The site on this target, a putative endonuclease from Halomonadaceae, poses a problem of mixed chemistry. Aromatic and aliphatic side chains lie beside charged ones on a set of helices, next to a C-terminal loop with backbone groups available for hydrogen bonding. A binder must cover the nonpolar surface while accommodating the polar groups around it. All structures and binding effects described here are computed, and none has been measured.

The target sequence is MTEATAPVWYLYVIQMANGALYTGITTNVERRFREHREGVRGARALRGKGPLRLYYRTAVGSRSDALKLEAWLKRQPASRKRAWVAARRADASLNATSSWV

The starting binder, a nanobody numbered sequentially along its chain, is EVQLVESGGGLVQPGGSLRLSCTASGMVFLIKSMGWYRQAPGNQRELAATITSSGSTNYADSVKGRFTISRDKNTVYLQMNSLKPEDTAVYYCHLRNTLYSPSGTDYWGQGTQVTVSS

Initially, the binder's CDR1 lies against target Lys68, Leu69, Trp84 and Trp100, CDR2 meets Ser99 and Trp100, and CDR3 contacts Trp72, Trp84, Ala87, Arg88 and Leu94. Substitutions always refer to the binder, and each step modifies the current lead and is compared with it.

Step 1 combines Gly26Arg in CDR1 with Ser54Trp in CDR2, where the original residues graze target Lys68 and Ser99, respectively. Predicted affinity decreases, and the pair is discarded. The variant cannot be placed reliably, but repulsion between arginine and Lys68, or the bulk of tryptophan, could be responsible.

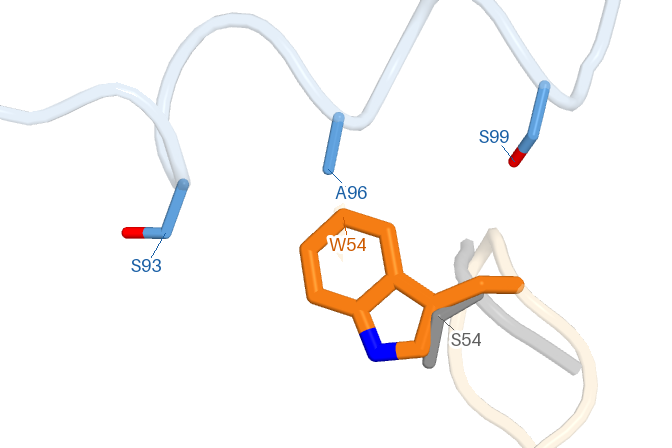
Ser54Trp overlaid on the earlier pose near Ser93, Ala96 and Ser99, with the old side chain gray, the new one orange and target residues blue. Here and below, any dashes link polar atoms that lie close in one sampled model; the discussion ignores those that don't recur across predictions.

Step 2 makes Leu30Phe in CDR1 and Leu99Lys in CDR3. Leu30 rests on target Trp84, while Leu99 packs against Trp72 and forms a backbone hydrogen bond to Trp84. The combination is predicted to be harmful and is dropped. No dependable pose emerges; lysine may be ill suited to these aromatic neighbors, although phenylalanine could also contribute.

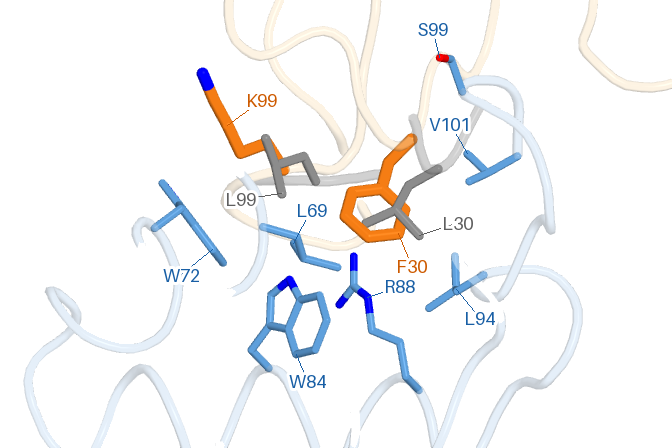
Leu30Phe and Leu99Lys with target Leu69, Trp72, Trp84 and Arg88.

Step 3 pairs Thr52Met, at a CDR2 position on the fringe of target Trp100, with Leu99Glu, again replacing the leucine against Trp72 and Trp84. This variant is a much poorer predicted binder and is set aside. Its pose is uncertain too. Both charges have now accompanied losses at position 99, suggesting a nonpolar preference, though neither is tested alone.

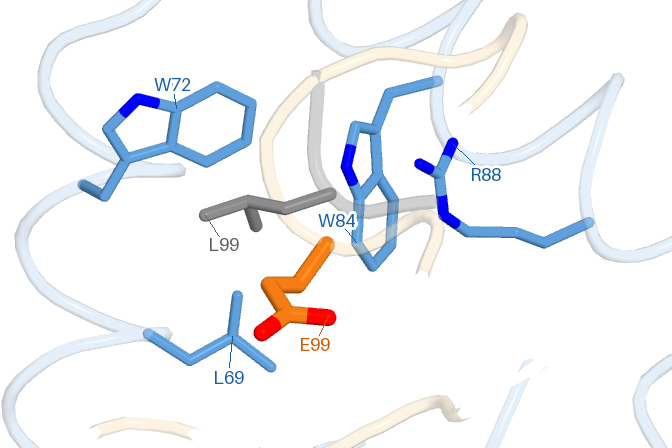
Leu99Glu with target Leu69, Trp72, Trp84 and Arg88.

Step 4 applies only Ser54Leu, at the serine that brushes target Ser99. It is predicted to be neutral, so the lead is unchanged. Leucine reaches target Thr97, and binder Lys73 gains a backbone hydrogen bond to Trp100 as Ile31 loses one. These changes may roughly cancel.

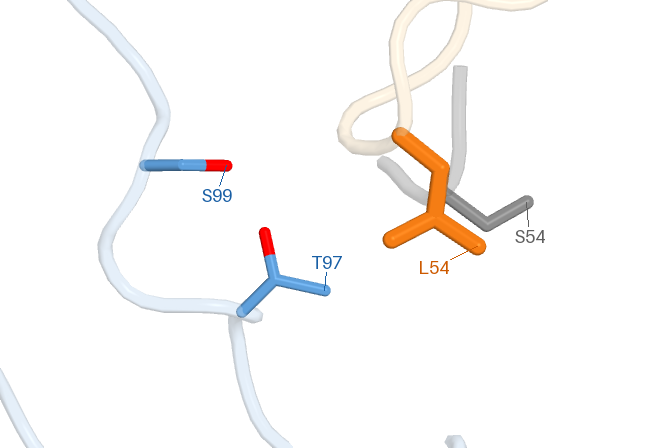
Ser54Leu with target Thr97 and Ser99.

Step 5 introduces Gly26Trp and Pro102Trp. The glycine lies at the edge of target Lys68, and the CDR3 proline sits on Ala87 and Leu94. Predicted affinity decreases, and neither is kept. Without a trustworthy pose the cause is unclear, but two large rings may be hard to fit where compact residues shaped the loops.

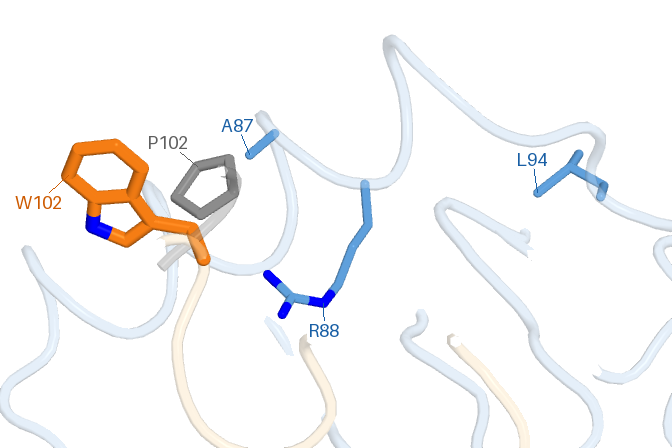
Pro102Trp with target Ala87, Arg88 and Leu94.

Step 6 joins Ser33Ala in CDR1 to Ser54Asp, replacing serines in slight contact with target Trp100 and Ser99, respectively. The pair is predicted to be beneficial and becomes the current lead. Neither new residue touches the target consistently, and binder Ile31 loses its backbone hydrogen bond to Trp100, so the contacts do not explain the gain.

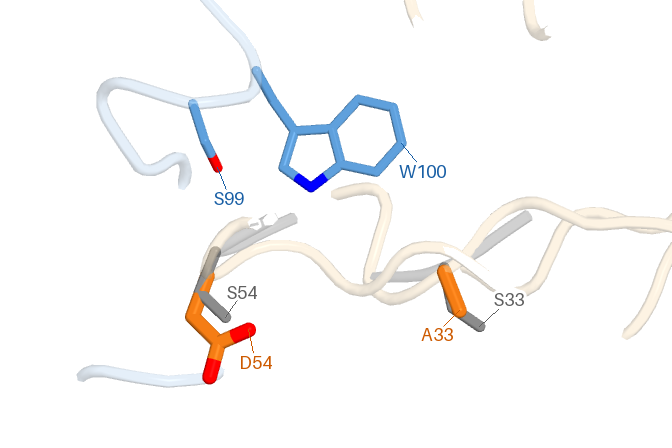
Ser33Ala and Ser54Asp with target Ser99 and Trp100.

Step 7 makes Thr98Val and Leu99Val in CDR3. Thr98 packs on target Leu94 and hydrogen-bonds to its backbone, with a further backbone bond to Arg88; Leu99 contacts Trp72 and Trp84. Predicted affinity increases, and both are carried forward. The backbone bonds to Arg88 and Trp84 survive, as does packing on Leu94, although the bond to Leu94 and the leucine's packing disappear. Binder Gly26 gains a backbone bond to target Lys68, and Ile51 reaches Trp100. Compact, β-branched side chains may seat the loop better, but the credit cannot be divided.

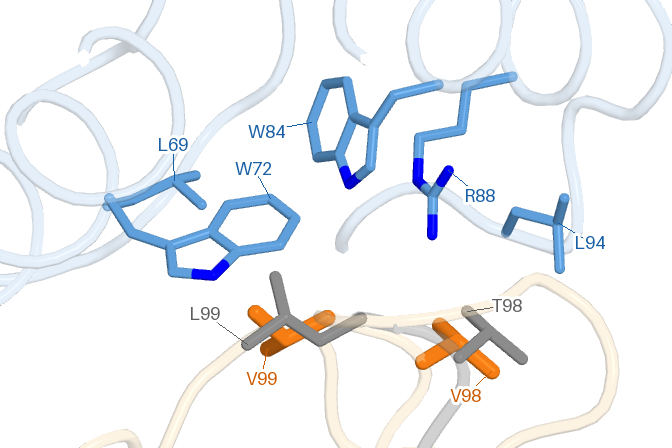
Thr98Val and Leu99Val with target Trp72, Trp84, Arg88 and Leu94.

Step 8 tests Met27Arg in CDR1, where methionine lies against target Trp72. The substitution is predicted to be strongly deleterious and is rejected. No reliable pose results. Arginine can stack on tryptophan, but here it probably trades a flexible nonpolar contact for a positive charge close to target Lys68.

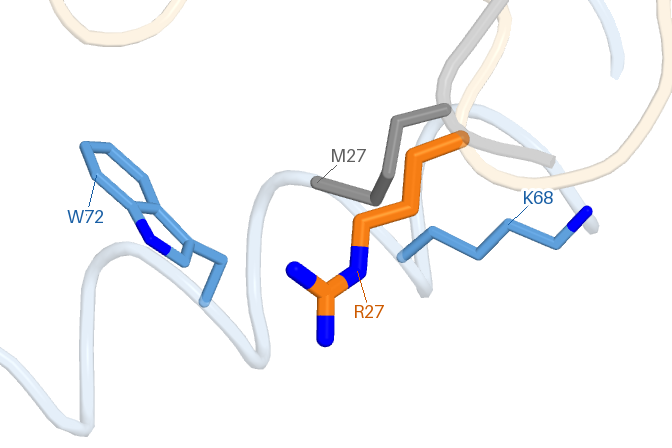
Met27Arg overlaid on the earlier pose, with target Lys68 and Trp72.

Step 9 combines Ile31Trp in CDR1 with Gly55Arg in CDR2. Ile31 packs against target Trp100, whereas Gly55 only skims Ser99. Predicted affinity decreases sharply, and the lead stands. Tryptophan keeps the Trp100 contact and arginine makes little contact. Binder Val99 reaches Trp72, but Gly26, Leu30 and Ile51 lose interactions with target Lys68, Asn95 and Trp100, suggesting that added bulk shifts the loops.

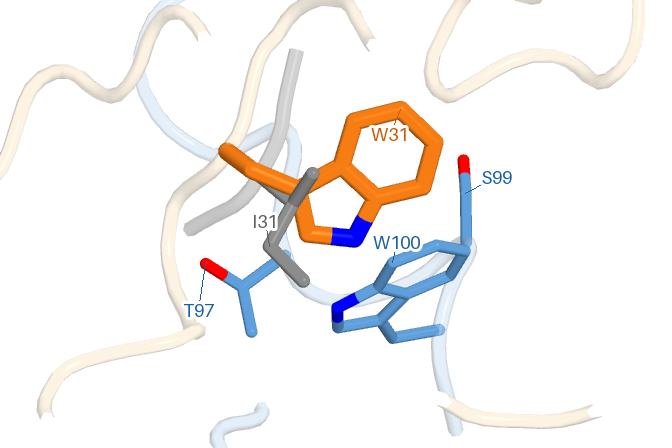
Ile31Trp with target Thr97, Ser99 and Trp100.

Step 10 makes Ala33Ser and, in CDR3, Ser101Asn, at positions marginally touching target Trp100 and Arg88, respectively. The result is a far poorer predicted binder and is not retained. Both residues remain peripheral, yet CDR1 rearranges: Leu30 engages target Ser99 and Val101, and Met27 moves from Trp72 to Lys68, which Gly26 and Phe29 release. Losing those helix contacts may account for the decline.

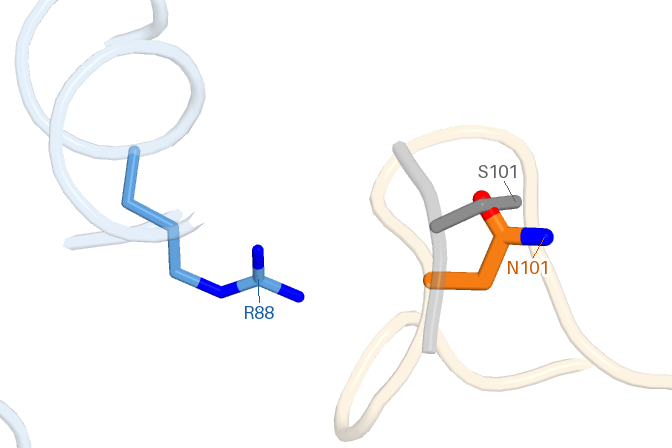
Ser101Asn with target Arg88.

Step 11 pairs Gly26His with Ser53Asp in CDR2. Gly26 makes a backbone hydrogen bond to target Lys68, and Ser53 makes backbone bonds to Thr97 and Ser99. The pair is predicted to be very harmful and is abandoned. The pose is unresolved; histidine may disfavor a conformation open to glycine, or aspartate may be costly to desolvate against the target loop.

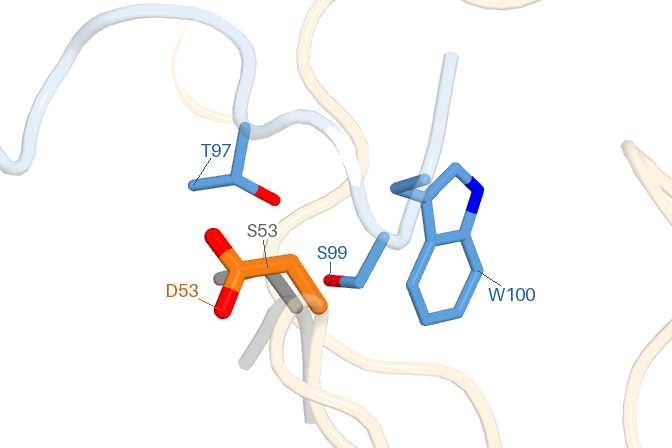
Ser53Asp overlaid on the earlier pose, with target Thr97, Ser99 and Trp100.

Step 12 applies Ala33Ser alone, at the alanine bordering target Trp100. This reversion is predicted to be helpful and gives a new lead. Serine itself adds little contact, so its effect is probably on CDR1 conformation. Binder Met27 gains packing on target Lys68, while Leu30 leaves Asn95 and Ala96 to pair backbones with Ser99 and pack on Val101. Binder Lys32 loses a hydrogen bond to target Ser93. In hindsight, Ser101Asn is implicated in the loss at step 10, and Ser54Asp is the likelier source of the gain at step 6.

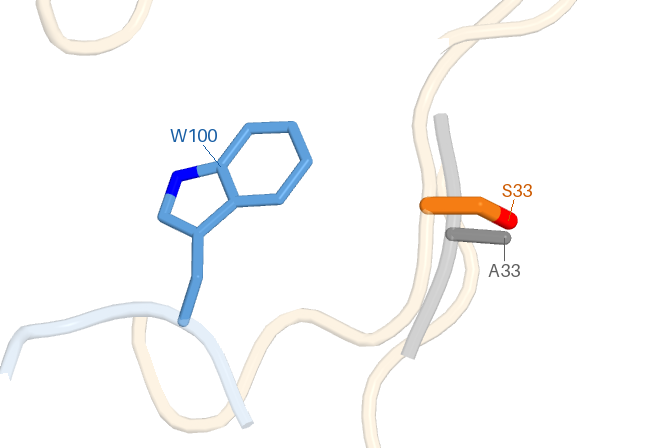
Ala33Ser with target Trp100.

Step 13 makes Phe29Ile in CDR1, where the ring spans target Val60, Asp65, Lys68 and Leu69. Predicted affinity decreases steeply, so phenylalanine stays. Isoleucine reaches only Asp65 and Leu69, and binder Val98 loses contact with target Val101. Hydrophobicity alone appears insufficient without the ring's breadth.

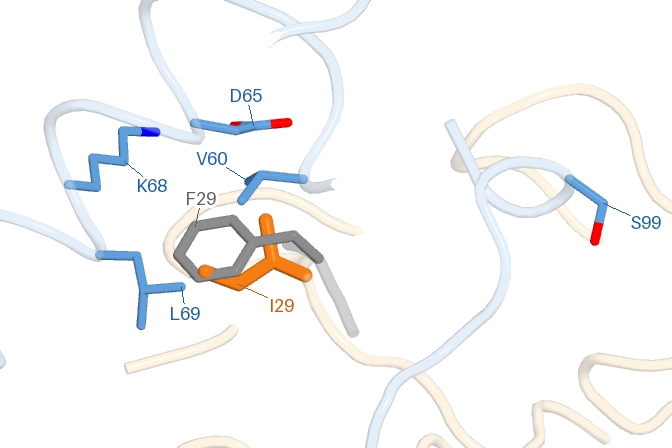
Phe29Ile with target Val60, Asp65, Lys68 and Leu69.

Step 14 combines Lys32Met in CDR1 with Val99Ala. The lysine packs on target Val101, and the valine holds the backbone bond to Trp84. Together they are predicted to be highly deleterious, and both are discarded. No credible pose is obtained. Alanine may support CDR3 less well, or the lysine's charge may matter near the target's C-terminus.

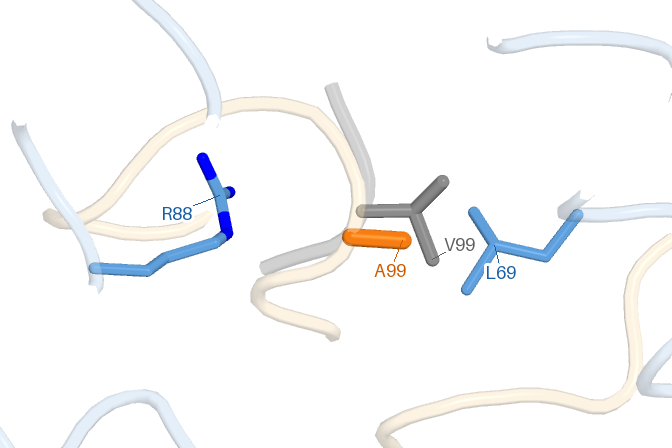
Val99Ala overlaid on the earlier pose, with target Leu69 and Arg88.

Step 15 introduces Lys32Glu and Ser33Lys, replacing the lysine on target Val101 and the serine at the rim of Trp100. The variant is a much poorer predicted binder and goes no further. Glutamate only grazes target Thr97, and the new lysine remains peripheral. Binder Leu30 and Ile31 lose their backbone pairing with target Ser99, and Leu30 leaves Val101. Repulsion from the terminal carboxylate of Val101 is plausible, as is crowding at position 33.

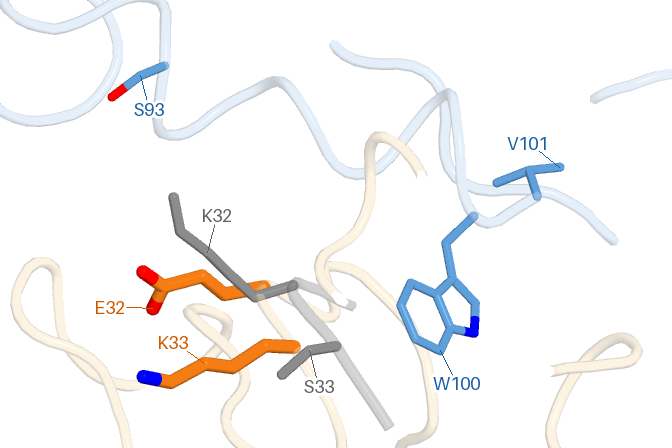
Lys32Glu and Ser33Lys with target Ser93, Trp100 and Val101.

Step 16 makes Ile51Pro in CDR2 and Val98Ile. Ile51 lightly contacts target Trp100; Val98 packs on Leu94 and Val101 and has a backbone bond to Arg88. The combination is predicted to be harmful and is not adopted. Proline makes no consistent contact, and isoleucine keeps Arg88 and Leu94 but loses Val101. Binder Leu30 shifts toward target Leu69 and Trp84 as the CDR1 pairing with Ser99 breaks. Either a distorted CDR2 strand or extra volume at position 98 could be responsible.

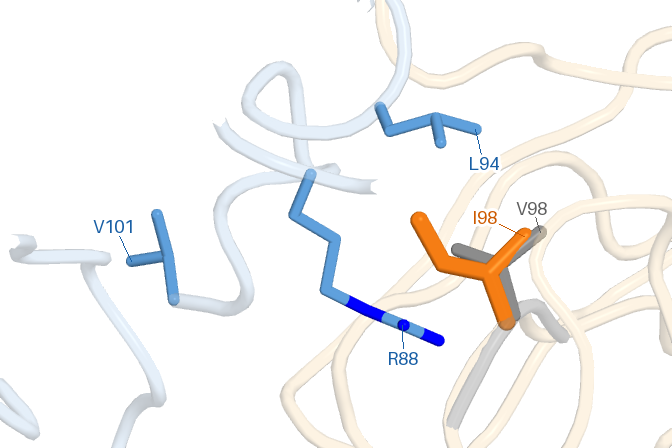
Val98Ile with target Arg88, Leu94 and Val101.

Step 17 tests Phe29Ala, removing the ring that covers target Val60, Asp65, Lys68 and Leu69. Predicted affinity decreases greatly, and the lead is kept. Alanine scarcely reaches Val60 and Ser99. Binder Met27 and Leu30 find new contacts, but Gly26 loses its bond to target Lys68, and Val98 no longer packs on Leu94 or Val101. As with isoleucine, the results suggest that the ring helps position the wider interface.

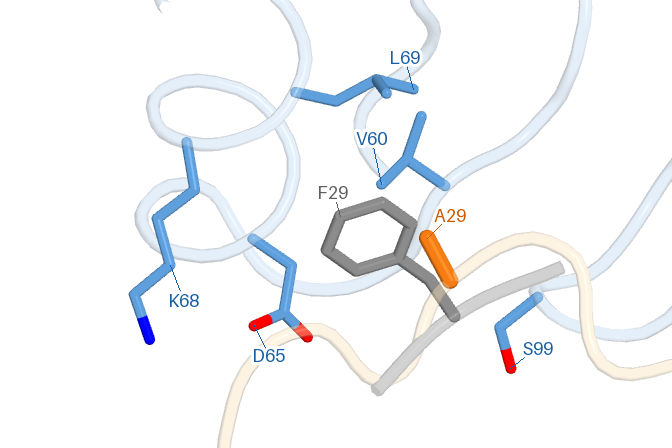
Phe29Ala with target Val60, Asp65, Lys68 and Leu69.

The best design is the lead from step 12, carrying Ser54Asp, Thr98Val and Leu99Val, with Ser33 restored. It is a far better predicted binder than the starting nanobody, and its modelled interface is of moderate confidence.

Its sequence is EVQLVESGGGLVQPGGSLRLSCTASGMVFLIKSMGWYRQAPGNQRELAATITSDGSTNYADSVKGRFTISRDKNTVYLQMNSLKPEDTAVYYCHLRNVVYSPSGTDYWGQGTQVTVSS

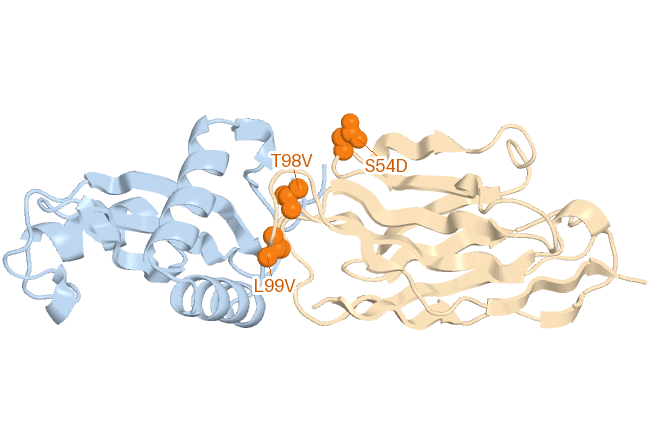
The final complex, with the target pale blue, the binder pale orange and side chains that differ from the start as orange spheres.

The predictions favor a broad aromatic ring at binder position 29, across target Val60, Asp65, Lys68 and Leu69, and a flexible nonpolar residue at 27, against Lys68 and Trp72. They favor a CDR1 whose Leu30 and Ile31 pair with the backbone of the target's terminal loop, with Lys32 on Val101 and serine at 33, while binder Ile31, Met34, Ser53 and Arg71 surround target Trp100. In CDR3, valines at 98 and 99 are preferred, preserving backbone bonds to target Arg88 and Trp84, alongside Tyr100 on Trp72 and Pro102 on Ala87 and Leu94. Aspartate appears useful at binder position 54, for reasons the contacts leave open.

The clearest changes to avoid are shrinking Phe29, placing arginine at 27 and placing asparagine at 101. On weaker evidence from paired substitutions, the predictions also disfavor charge at 99, replacing Gly26 or Lys32, and adding bulky side chains to the closely fitted loops.